Designing a nanobody against 3-dehydroquinate dehydratase

The starting design is a nanobody that sits across a helix and the neighboring strand of 3-dehydroquinate dehydratase from Caulobacter sp. All structures and binding outcomes here come from computation, and none has been measured.

Target: MVKPIHVLSGPNLNLLGTREPEIYGKDTLDDVRARCKARAAVRGLSVVFRQSNHEGALIDWVQEARTEACALVINPAGYGHTSIALLDALKTLNIPVIECHLSNPAAREDFRRHTYVSLAATGIVSGFGAASYELAIEAAAGLVGAN

Starting nanobody: QVQLQESGGGLVQAGGSLRLSCAASGSISGEDFMGWYRQAPGKEREFVAGIINDVYIYYADSVKGRFTISRDNAKNTVYLQMNSLKPEDTAVYYCAVLKLIGVSPEGEEERSEFYWGQGTQVTVSS

Folding the sequences together gives this model.
């Protein structure tokens, strides 16, 4: 049995769909979850989908992924710019790590261009709204050899 | 726990049509992904069609325009209407559900797992 893709969403993403829709789109986190589940299922993979505003929870879930996931998709939100602890957890992984963002950080404020998480990521998908997650799922599935 | 029962397979001439059905026992919601996969002799199982929330519908390129997936949530049943069948569509067709099996008390975690049917043979003769 193939292990699931783990999909982690960082702080404030539980408010998706109401917060700055001109930047992040109108999809809710529930919409993102459904799209991730379906995209992975097309590739014959299941998903563990998690969101937290708590840095420690995200770190614990990254540690779990070390043994329980075939790949990790992570939208670290604000912690991507600030959390060396999250970066260090990600560096322990031996599975593909796809970093994703709803918006394009390179087109926004200077402080958003510096992401620690990118130092541990296998690849990055950003700027496509909810589709960034779907594209990240496709990338992860391709790297693990799923059909 | 989910059990799946496929029906509707059989032998059909090229150009013909079949309708597959898959009834699920147990608790299924519209937020569970339901789909069809197929496996021809000597090949790996491949995705055919899938549906979630009655909104997101997916088809493999090889069947797009010829096959239509639909579901009846009241009957916990997913259907695959297969038109313009070709010999290369010959395979065992499997129904699958990717069902939500866990949500943390805080609502922060959602887990899903596959459940598979036994399969139904579709044979398309030339």
């Amino acid at each position: 049995m193939v292990k699931p893709i783990h999909v982690l969403s960082g702080p404030n993403l539980n408010l998706l769909g109401t917060r700055e829709p001109e930047i992040y789109g109108k999809d809710t986190l529930d919409d993102v979850r459904a799209r991730c589940k379906a995209r992975a299922a097309v590739r014959g993979l299941s998903v563990v989908f998690r969101q937290s505003n708590h840095e420690g929870a995200l770190i614990d879930w990254v540690q779990e992924a070390r043994t329980e996931a075939c790949a990790l998709v992570i939208n670290p939100a604000g912690y991507g710019h600030t959390s060396i602890a999250l970066l260090d957890a990600l560096k322990t992984l031996n599975i593909p790590v796809i970093e994703c963002h709803l918006s394009n950080p390179a087109a926004r404020e200077d402080f958003r261009r510096h992401t620690y998480v990118s130092l541990a990521a296998t690849g990055i998908v950003s700027g496509f709204g909810a589709a960034s997650y779907e594209l990240a799922i496709e990338a992860a599935a391709g790297l693990v050899g799923a059909n | 726990q989910v059990q799946l029962q496929e029906s509707g397979g059989g032998l059909v001439q090229a150009g013909g049509s079949l309708r597959l059905s898959c009834a699920a026992s147990g608790s299924i919601s519209g937020e569970d992904f339901m789909g069809w996969y197929r496996q021809a002799p000597g090949k790996e199982r491949e995705f055919v069609a899938g549906i979630i929330n009655d909104v997101y519908i997916y088809y493999a390129d090889s069947v797009k325009g010829r096959f239509t997936i639909s579901r009846d949530n009241a009957k916990n049943t997913v259907y695959l209407q297969m038109n313009s069948l070709k010999p290369e569509d010959t395979a065992v067709y499997y129904c699958a559900v990717l069902k939500l099996i866990g949500v943390s008390p805080e609502g922060e975690e959602e887990r899903s797992e596959f459940y598979w049917g036994q399969g139904t043979q579709v044979t398309v003769s030339s």

Numbering runs sequentially along each chain, not by an antibody scheme. The nanobody's Phe33 (CDR1), Phe47 (framework), Ile52, Tyr56 and Tyr58 (CDR2), and Leu98 and Phe114 (CDR3) cover a largely nonpolar helix face, including the target's Ala34, Ala38, Ala41 and Val42. CDR3 residues 108 to 111 follow the target's strand, pairing with the backbone of its Phe49 and Gln51. Changes are always to the nanobody, and each design is compared with the baseline, the best design so far.

What happens with p.Ile52Leu + p.Gly107Asp + p.Glu108Tyr?

Prediction: The set is computed to be favorable and becomes the baseline. Glu108 offered only backbone pairing with the target's Gln51. Tyr108 keeps that, packs against the target's Leu29, Arg33, Phe49 and Gln51, and hydrogen-bonds to Asp30 and Arg33. Asp107 newly touches the target's Trp61, while Leu52 keeps Ala34 but loses Lys37. A hydroxyl-bearing ring plausibly suits this mixed polar and nonpolar pocket, though no change is isolated.

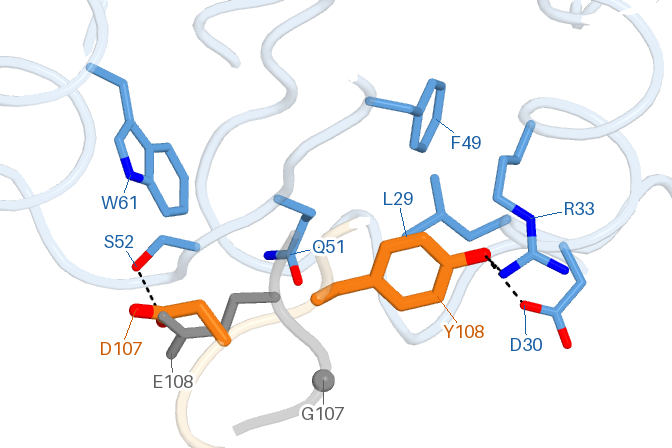
Changes p.Glu108Tyr and p.Gly107Asp near the target's Arg33, Phe49 and Trp61, with old side chains gray, new ones orange and target residues blue. Dashes in these pictures mark polar contacts in a single prediction; the text counts only contacts that most of the models share.

How does p.Asp32Gln + p.Leu98Lys + p.Glu110Val fare?

Prediction: The loss is predicted to be large, with no reliable binding pose. In the baseline, Asp32 grazes the target's Lys37, Leu98 packs against it, and Glu110 forms salt bridges with it and Arg33. Removing two acids and adding a lysine beside this positive patch may cause repulsion.

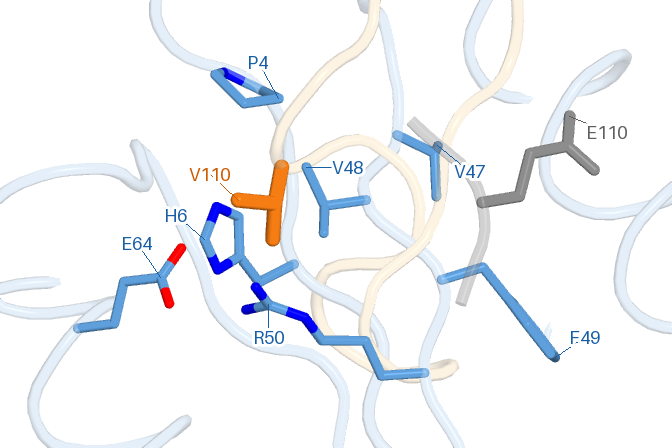
Change p.Glu110Val, overlaid on the baseline pose, near the target's Val48, Phe49 and Arg50.

What about p.Asp32Tyr + p.Tyr56Lys + p.Tyr58His + p.Phe114Gly?

Prediction: These strongly destabilize the modelled complex, leaving its arrangement uncertain. Besides the marginal Asp32, three rings are replaced: Tyr56 lay on the target's Ala34 and Arg35, Tyr58 on Ala38, Arg39 and Val42, and Phe114 on Ala41 and Gly44 through Ser46. That probably strips too much cover from the helix.

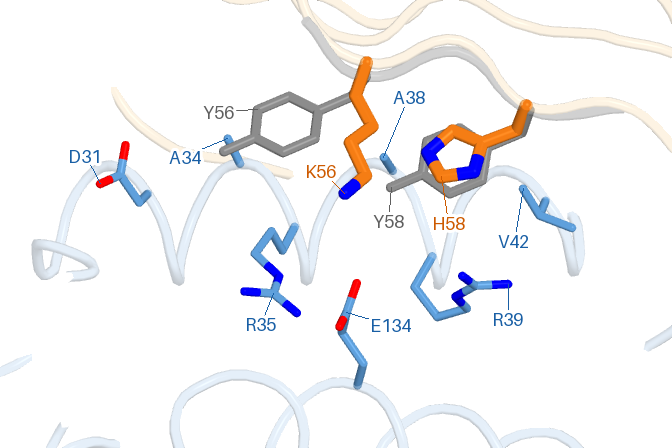
Changes p.Tyr58His and p.Tyr56Lys, overlaid on the baseline pose, beside the target's Arg35, Ala38 and Val42.

Where does p.Leu52Ile + p.Val103Asp + p.Glu106Gly + p.Glu109Val lead?

Prediction: It leads to a predicted loss. Ile52 adds the target's Lys37 and Ala38 to its Ala34 contact, and CDR3 positions 103 and 106 make no lasting contact before or after. Val109 touches the target's Arg50 and Trp61 but cannot keep Glu109's salt bridge to Arg50, a possible cause.

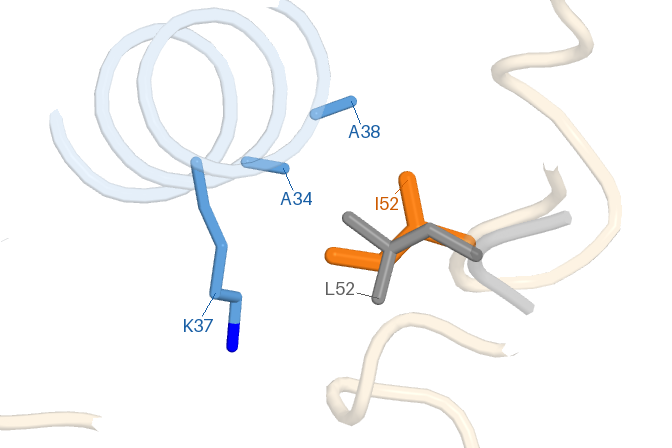
Change p.Leu52Ile beside the target's Ala34, Lys37 and Ala38.

What follows from p.Leu52Trp + p.Ser112Ala + p.Phe114Tyr?

Prediction: The combination is computed to be highly unfavorable, and no dependable pose emerges. Leu52 rested on the target's Ala34, Ser112 brushed Lys37, Ser46 and Val47, and Phe114 covered the helix end. A bulky tryptophan or an added hydroxyl might not fit, but the effects cannot be separated.

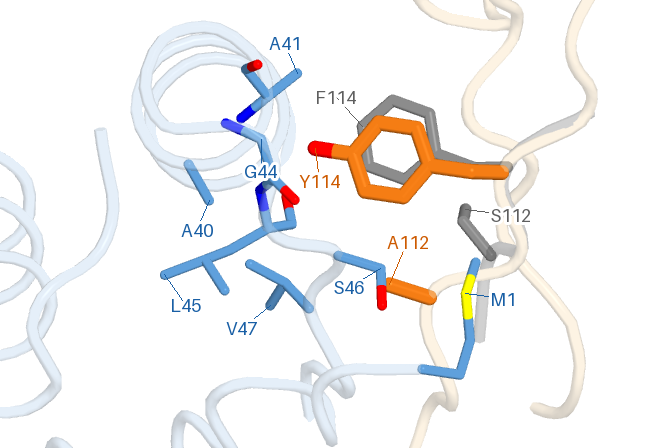
Changes p.Phe114Tyr and p.Ser112Ala, overlaid on the baseline pose, near the target's Ala41, Leu45 and Val47.

What does p.Leu98Trp do?

Prediction: It is predicted to destabilize the complex. Leu98 touched the target's Lys37 and Ser46. Trp98 leaves Lys37, spreads over Ala41 and Gly44 through Ser46, and hydrogen-bonds to the Leu45 backbone. Meanwhile the nanobody's Phe114 loses Ala41 and Leu45, and its Tyr58 loses Arg39. The larger ring seems to compete for surface already covered.

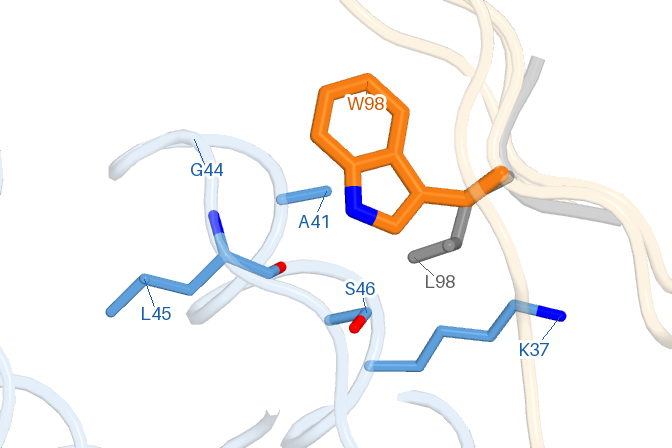
Change p.Leu98Trp among the target's Lys37, Ala41, Leu45 and Ser46.

How does p.Glu110Met compare?

Prediction: Computed binding is essentially unchanged, so the baseline stays. Met110 gives up salt bridges to the target's Arg33 and Lys37 but still packs against Arg33 and pairs with the Phe49 backbone. The nanobody's Ser112 gains hydrogen bonds to the target's Val47 backbone. The charge at 110 appears dispensable, or its loss is offset.

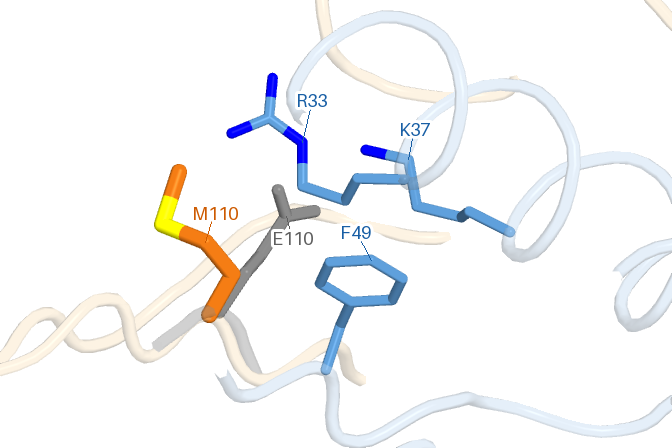
Change p.Glu110Met beside the target's Arg33, Lys37 and Phe49.

What comes of p.Tyr56Lys + p.Tyr108Trp + p.Ser112Val + p.Phe114Ile?

Prediction: A steep predicted loss follows, without a trustworthy pose. Tryptophan lacks the hydroxyl Tyr108 could offer the target's Asp30 and Arg33, and lysine brings positive charge where Tyr56 met Arg35. Ser112's light contacts and Phe114's packing are also at stake, so the damage may be shared.

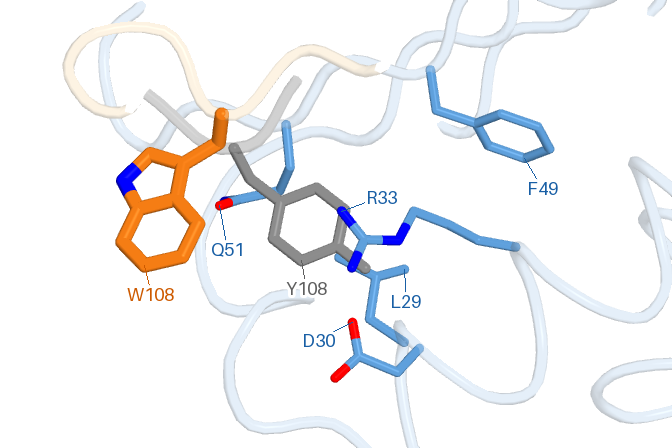
Change p.Tyr108Trp among the target's Leu29, Asp30, Arg33, Phe49 and Gln51.

What is the effect of p.Val55Arg?

Prediction: The change is computed to be neutral and is not kept. Val55 in CDR2 had no stable contact, whereas Arg55 forms a salt bridge with the target's Asp31. At the interface edge, such a pair may barely repay the cost of shedding water and ordering a long side chain.

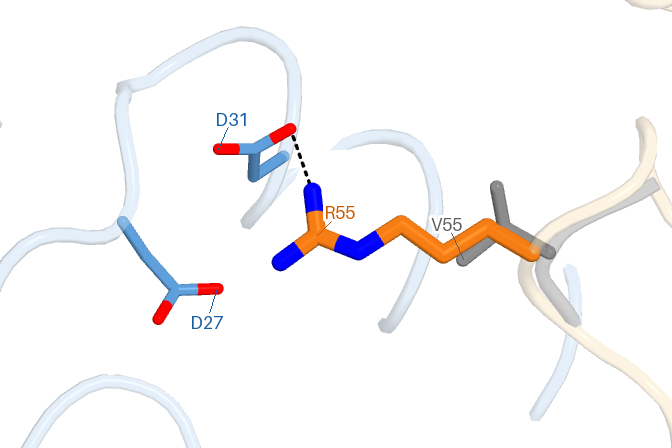
Change p.Val55Arg near the target's Asp27 and Asp31.

How about p.Phe33Ser + p.Leu52Ile + p.Tyr58Trp + p.Leu98Asp?

Prediction: This is predicted to destabilize the complex severely, and its pose is unresolved. All four positions lay against the target's helix, Phe33 on Ala38 and Ala41. Serine and aspartate remove nonpolar surface there, while Trp58 adds bulk near Val42. Together they probably spoil the fit.

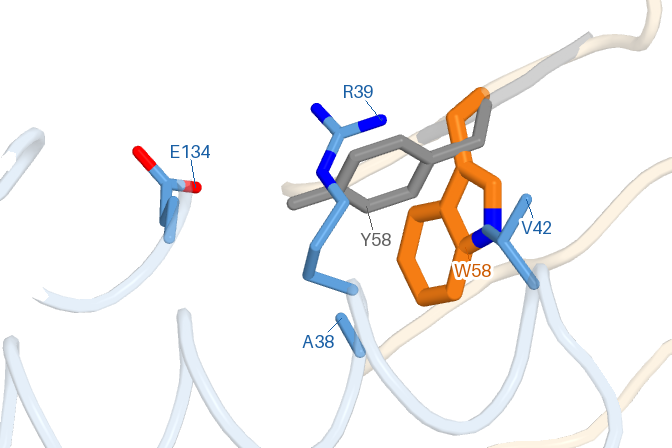
Change p.Tyr58Trp, overlaid on the baseline pose, near the target's Ala38, Arg39 and Val42.

What results from p.Leu52Ala + p.Arg111Pro + p.Phe114Gln?

Prediction: The result is a large predicted loss, with no credible placement. Arg111 packed against the target's Val48 and paired with Glu64, despite the nearby positive Arg50. Proline removes that salt bridge and may distort the strand pairing, while Ala52 and Gln114 offer the helix less nonpolar surface.

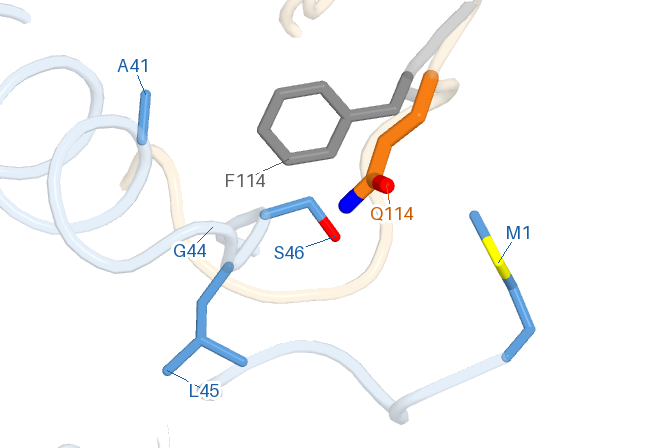
Change p.Phe114Gln, overlaid on the baseline pose, near the target's Ala41, Gly44 and Leu45.

What does p.Leu100Ser bring?

Prediction: It brings a predicted gain and joins the baseline. Neither residue at this CDR3 position holds a steady target contact. The nanobody's Ser112 gains a hydrogen bond to the target's Val47 backbone, but that also appeared with Met110 without benefit. The contacts leave this gain unexplained.

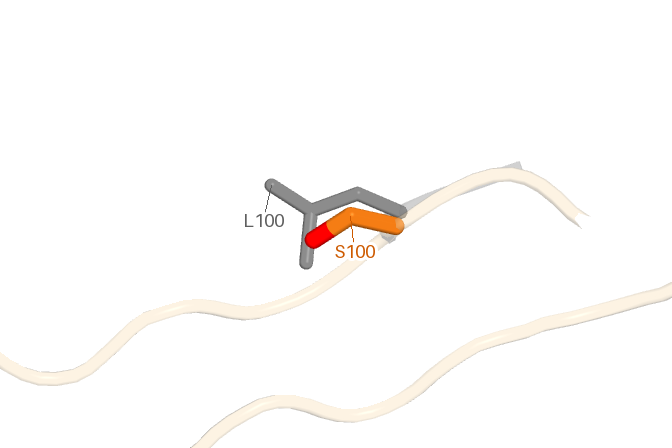
Change p.Leu100Ser, with no target residue near enough to draw.

How does p.Asn53Gly + p.Tyr58Phe + p.Tyr108Ile + p.Ser112Arg turn out?

Prediction: It is computed to be very unfavorable, with no convincing pose. Asn53 only skimmed the target's Ala34, and Phe58 retains a ring. Likelier causes are losing Tyr108's ring and hydrogen bonds to the target's Asp30 and Arg33, and placing a long arginine where Ser112 met the Val47 backbone.

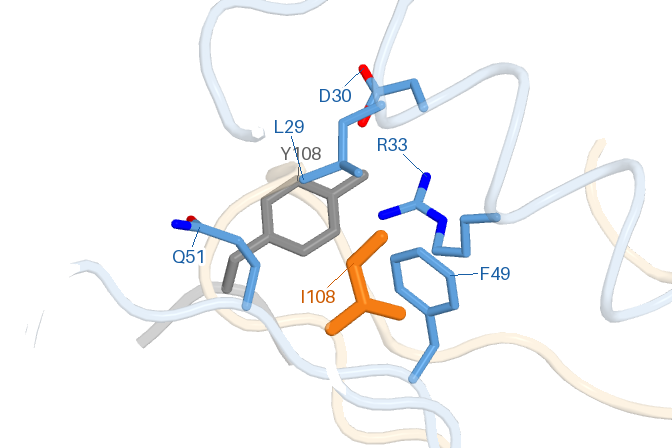
Change p.Tyr108Ile, overlaid on the baseline pose, among the target's Asp30, Arg33 and Phe49.

What happens with p.Phe33Tyr + p.Tyr58His + p.Phe114Ala?

Prediction: The trio is predicted to destabilize the complex. Tyr33 preserves contact with the target's Ala38 and Ala41, but His58 keeps only Val42, and Ala114 loses all of Phe114's packing. The nanobody's Leu98 also slips off the target's Lys37 and Ala41. Thinner helix coverage apparently outweighs a new hydrogen bond from Asp107 to the target's Ser52.

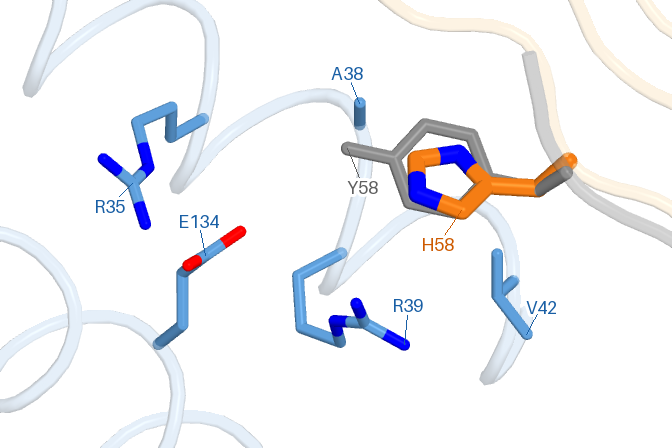
Change p.Tyr58His near the target's Ala38, Arg39 and Val42.

And what of p.Glu31Asp + p.Gly102Phe + p.Val103Glu + p.Glu110Met?

Prediction: These are predicted to stabilize the complex and are kept. The nanobody's Asp31 retains Glu31's backbone hydrogen bond to the target's Lys37 and takes over Glu110's salt bridges to Arg33 and Lys37. Met110 packs against the target's Arg33 and Phe49, and Phe102 meets Arg33 where glycine made no contact. Position 103 stays unengaged, while Ser100 now hydrogen-bonds to Lys37. Since Met110 alone was neutral earlier, the gain may come from its companions or from their cooperation.

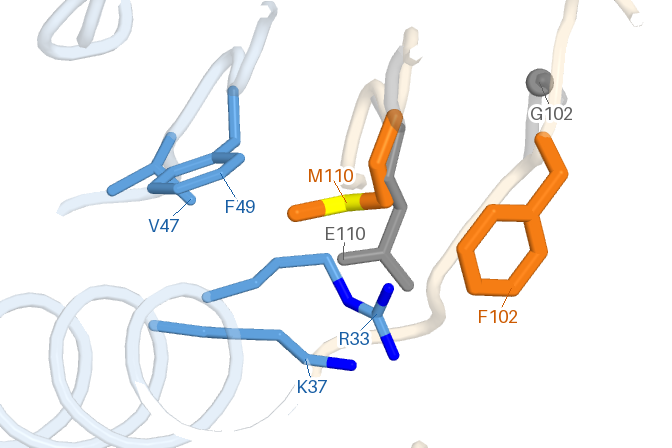
Changes p.Glu110Met and p.Gly102Phe near the target's Arg33, Lys37 and Phe49.

This design is the best overall, with a confidently modelled interface and a large predicted gain over the start. It carries p.Glu31Asp + p.Ile52Leu + p.Leu100Ser + p.Gly102Phe + p.Val103Glu + p.Gly107Asp + p.Glu108Tyr + p.Glu110Met.

Final nanobody: QVQLQESGGGLVQAGGSLRLSCAASGSISGDDFMGWYRQAPGKEREFVAGILNDVYIYYADSVKGRFTISRDNAKNTVYLQMNSLKPEDTAVYYCAVLKSIFESPEDYEMRSEFYWGQGTQVTVSS

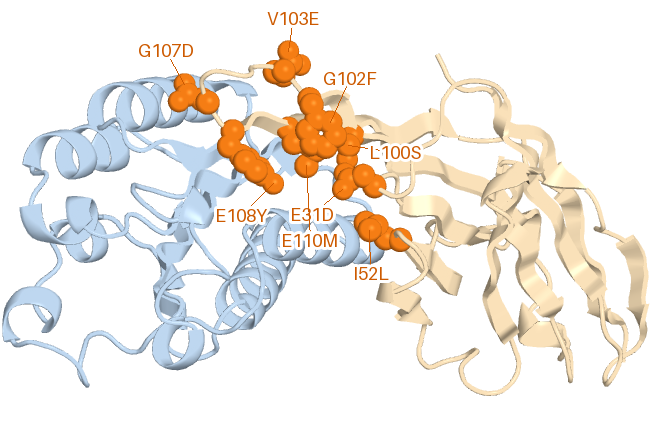
The final complex, target pale blue and nanobody pale orange, with side chains that differ from the start as orange spheres.

What does this target want from a binder? The predictions favor covering its helix with aromatic side chains at nanobody positions 33, 56, 58 and 114, and medium aliphatic ones at 52 and 98. Along its strand, they favor backbone pairing at 108, 110 and 112, with tyrosine at 108, an acid at 109 facing the target's Arg50, and arginine at 111 facing its Glu64. The target's Arg33 and Lys37 suit an acid at nanobody position 31, with Phe102 and Met110 packing against Arg33. Serine is preferred to leucine at 100.

The predictions argue against tryptophan at 98 and, less certainly because those changes came in groups, against shrinking the helix-facing rings, putting lysine near the target's positive residues, or placing proline in the paired strand.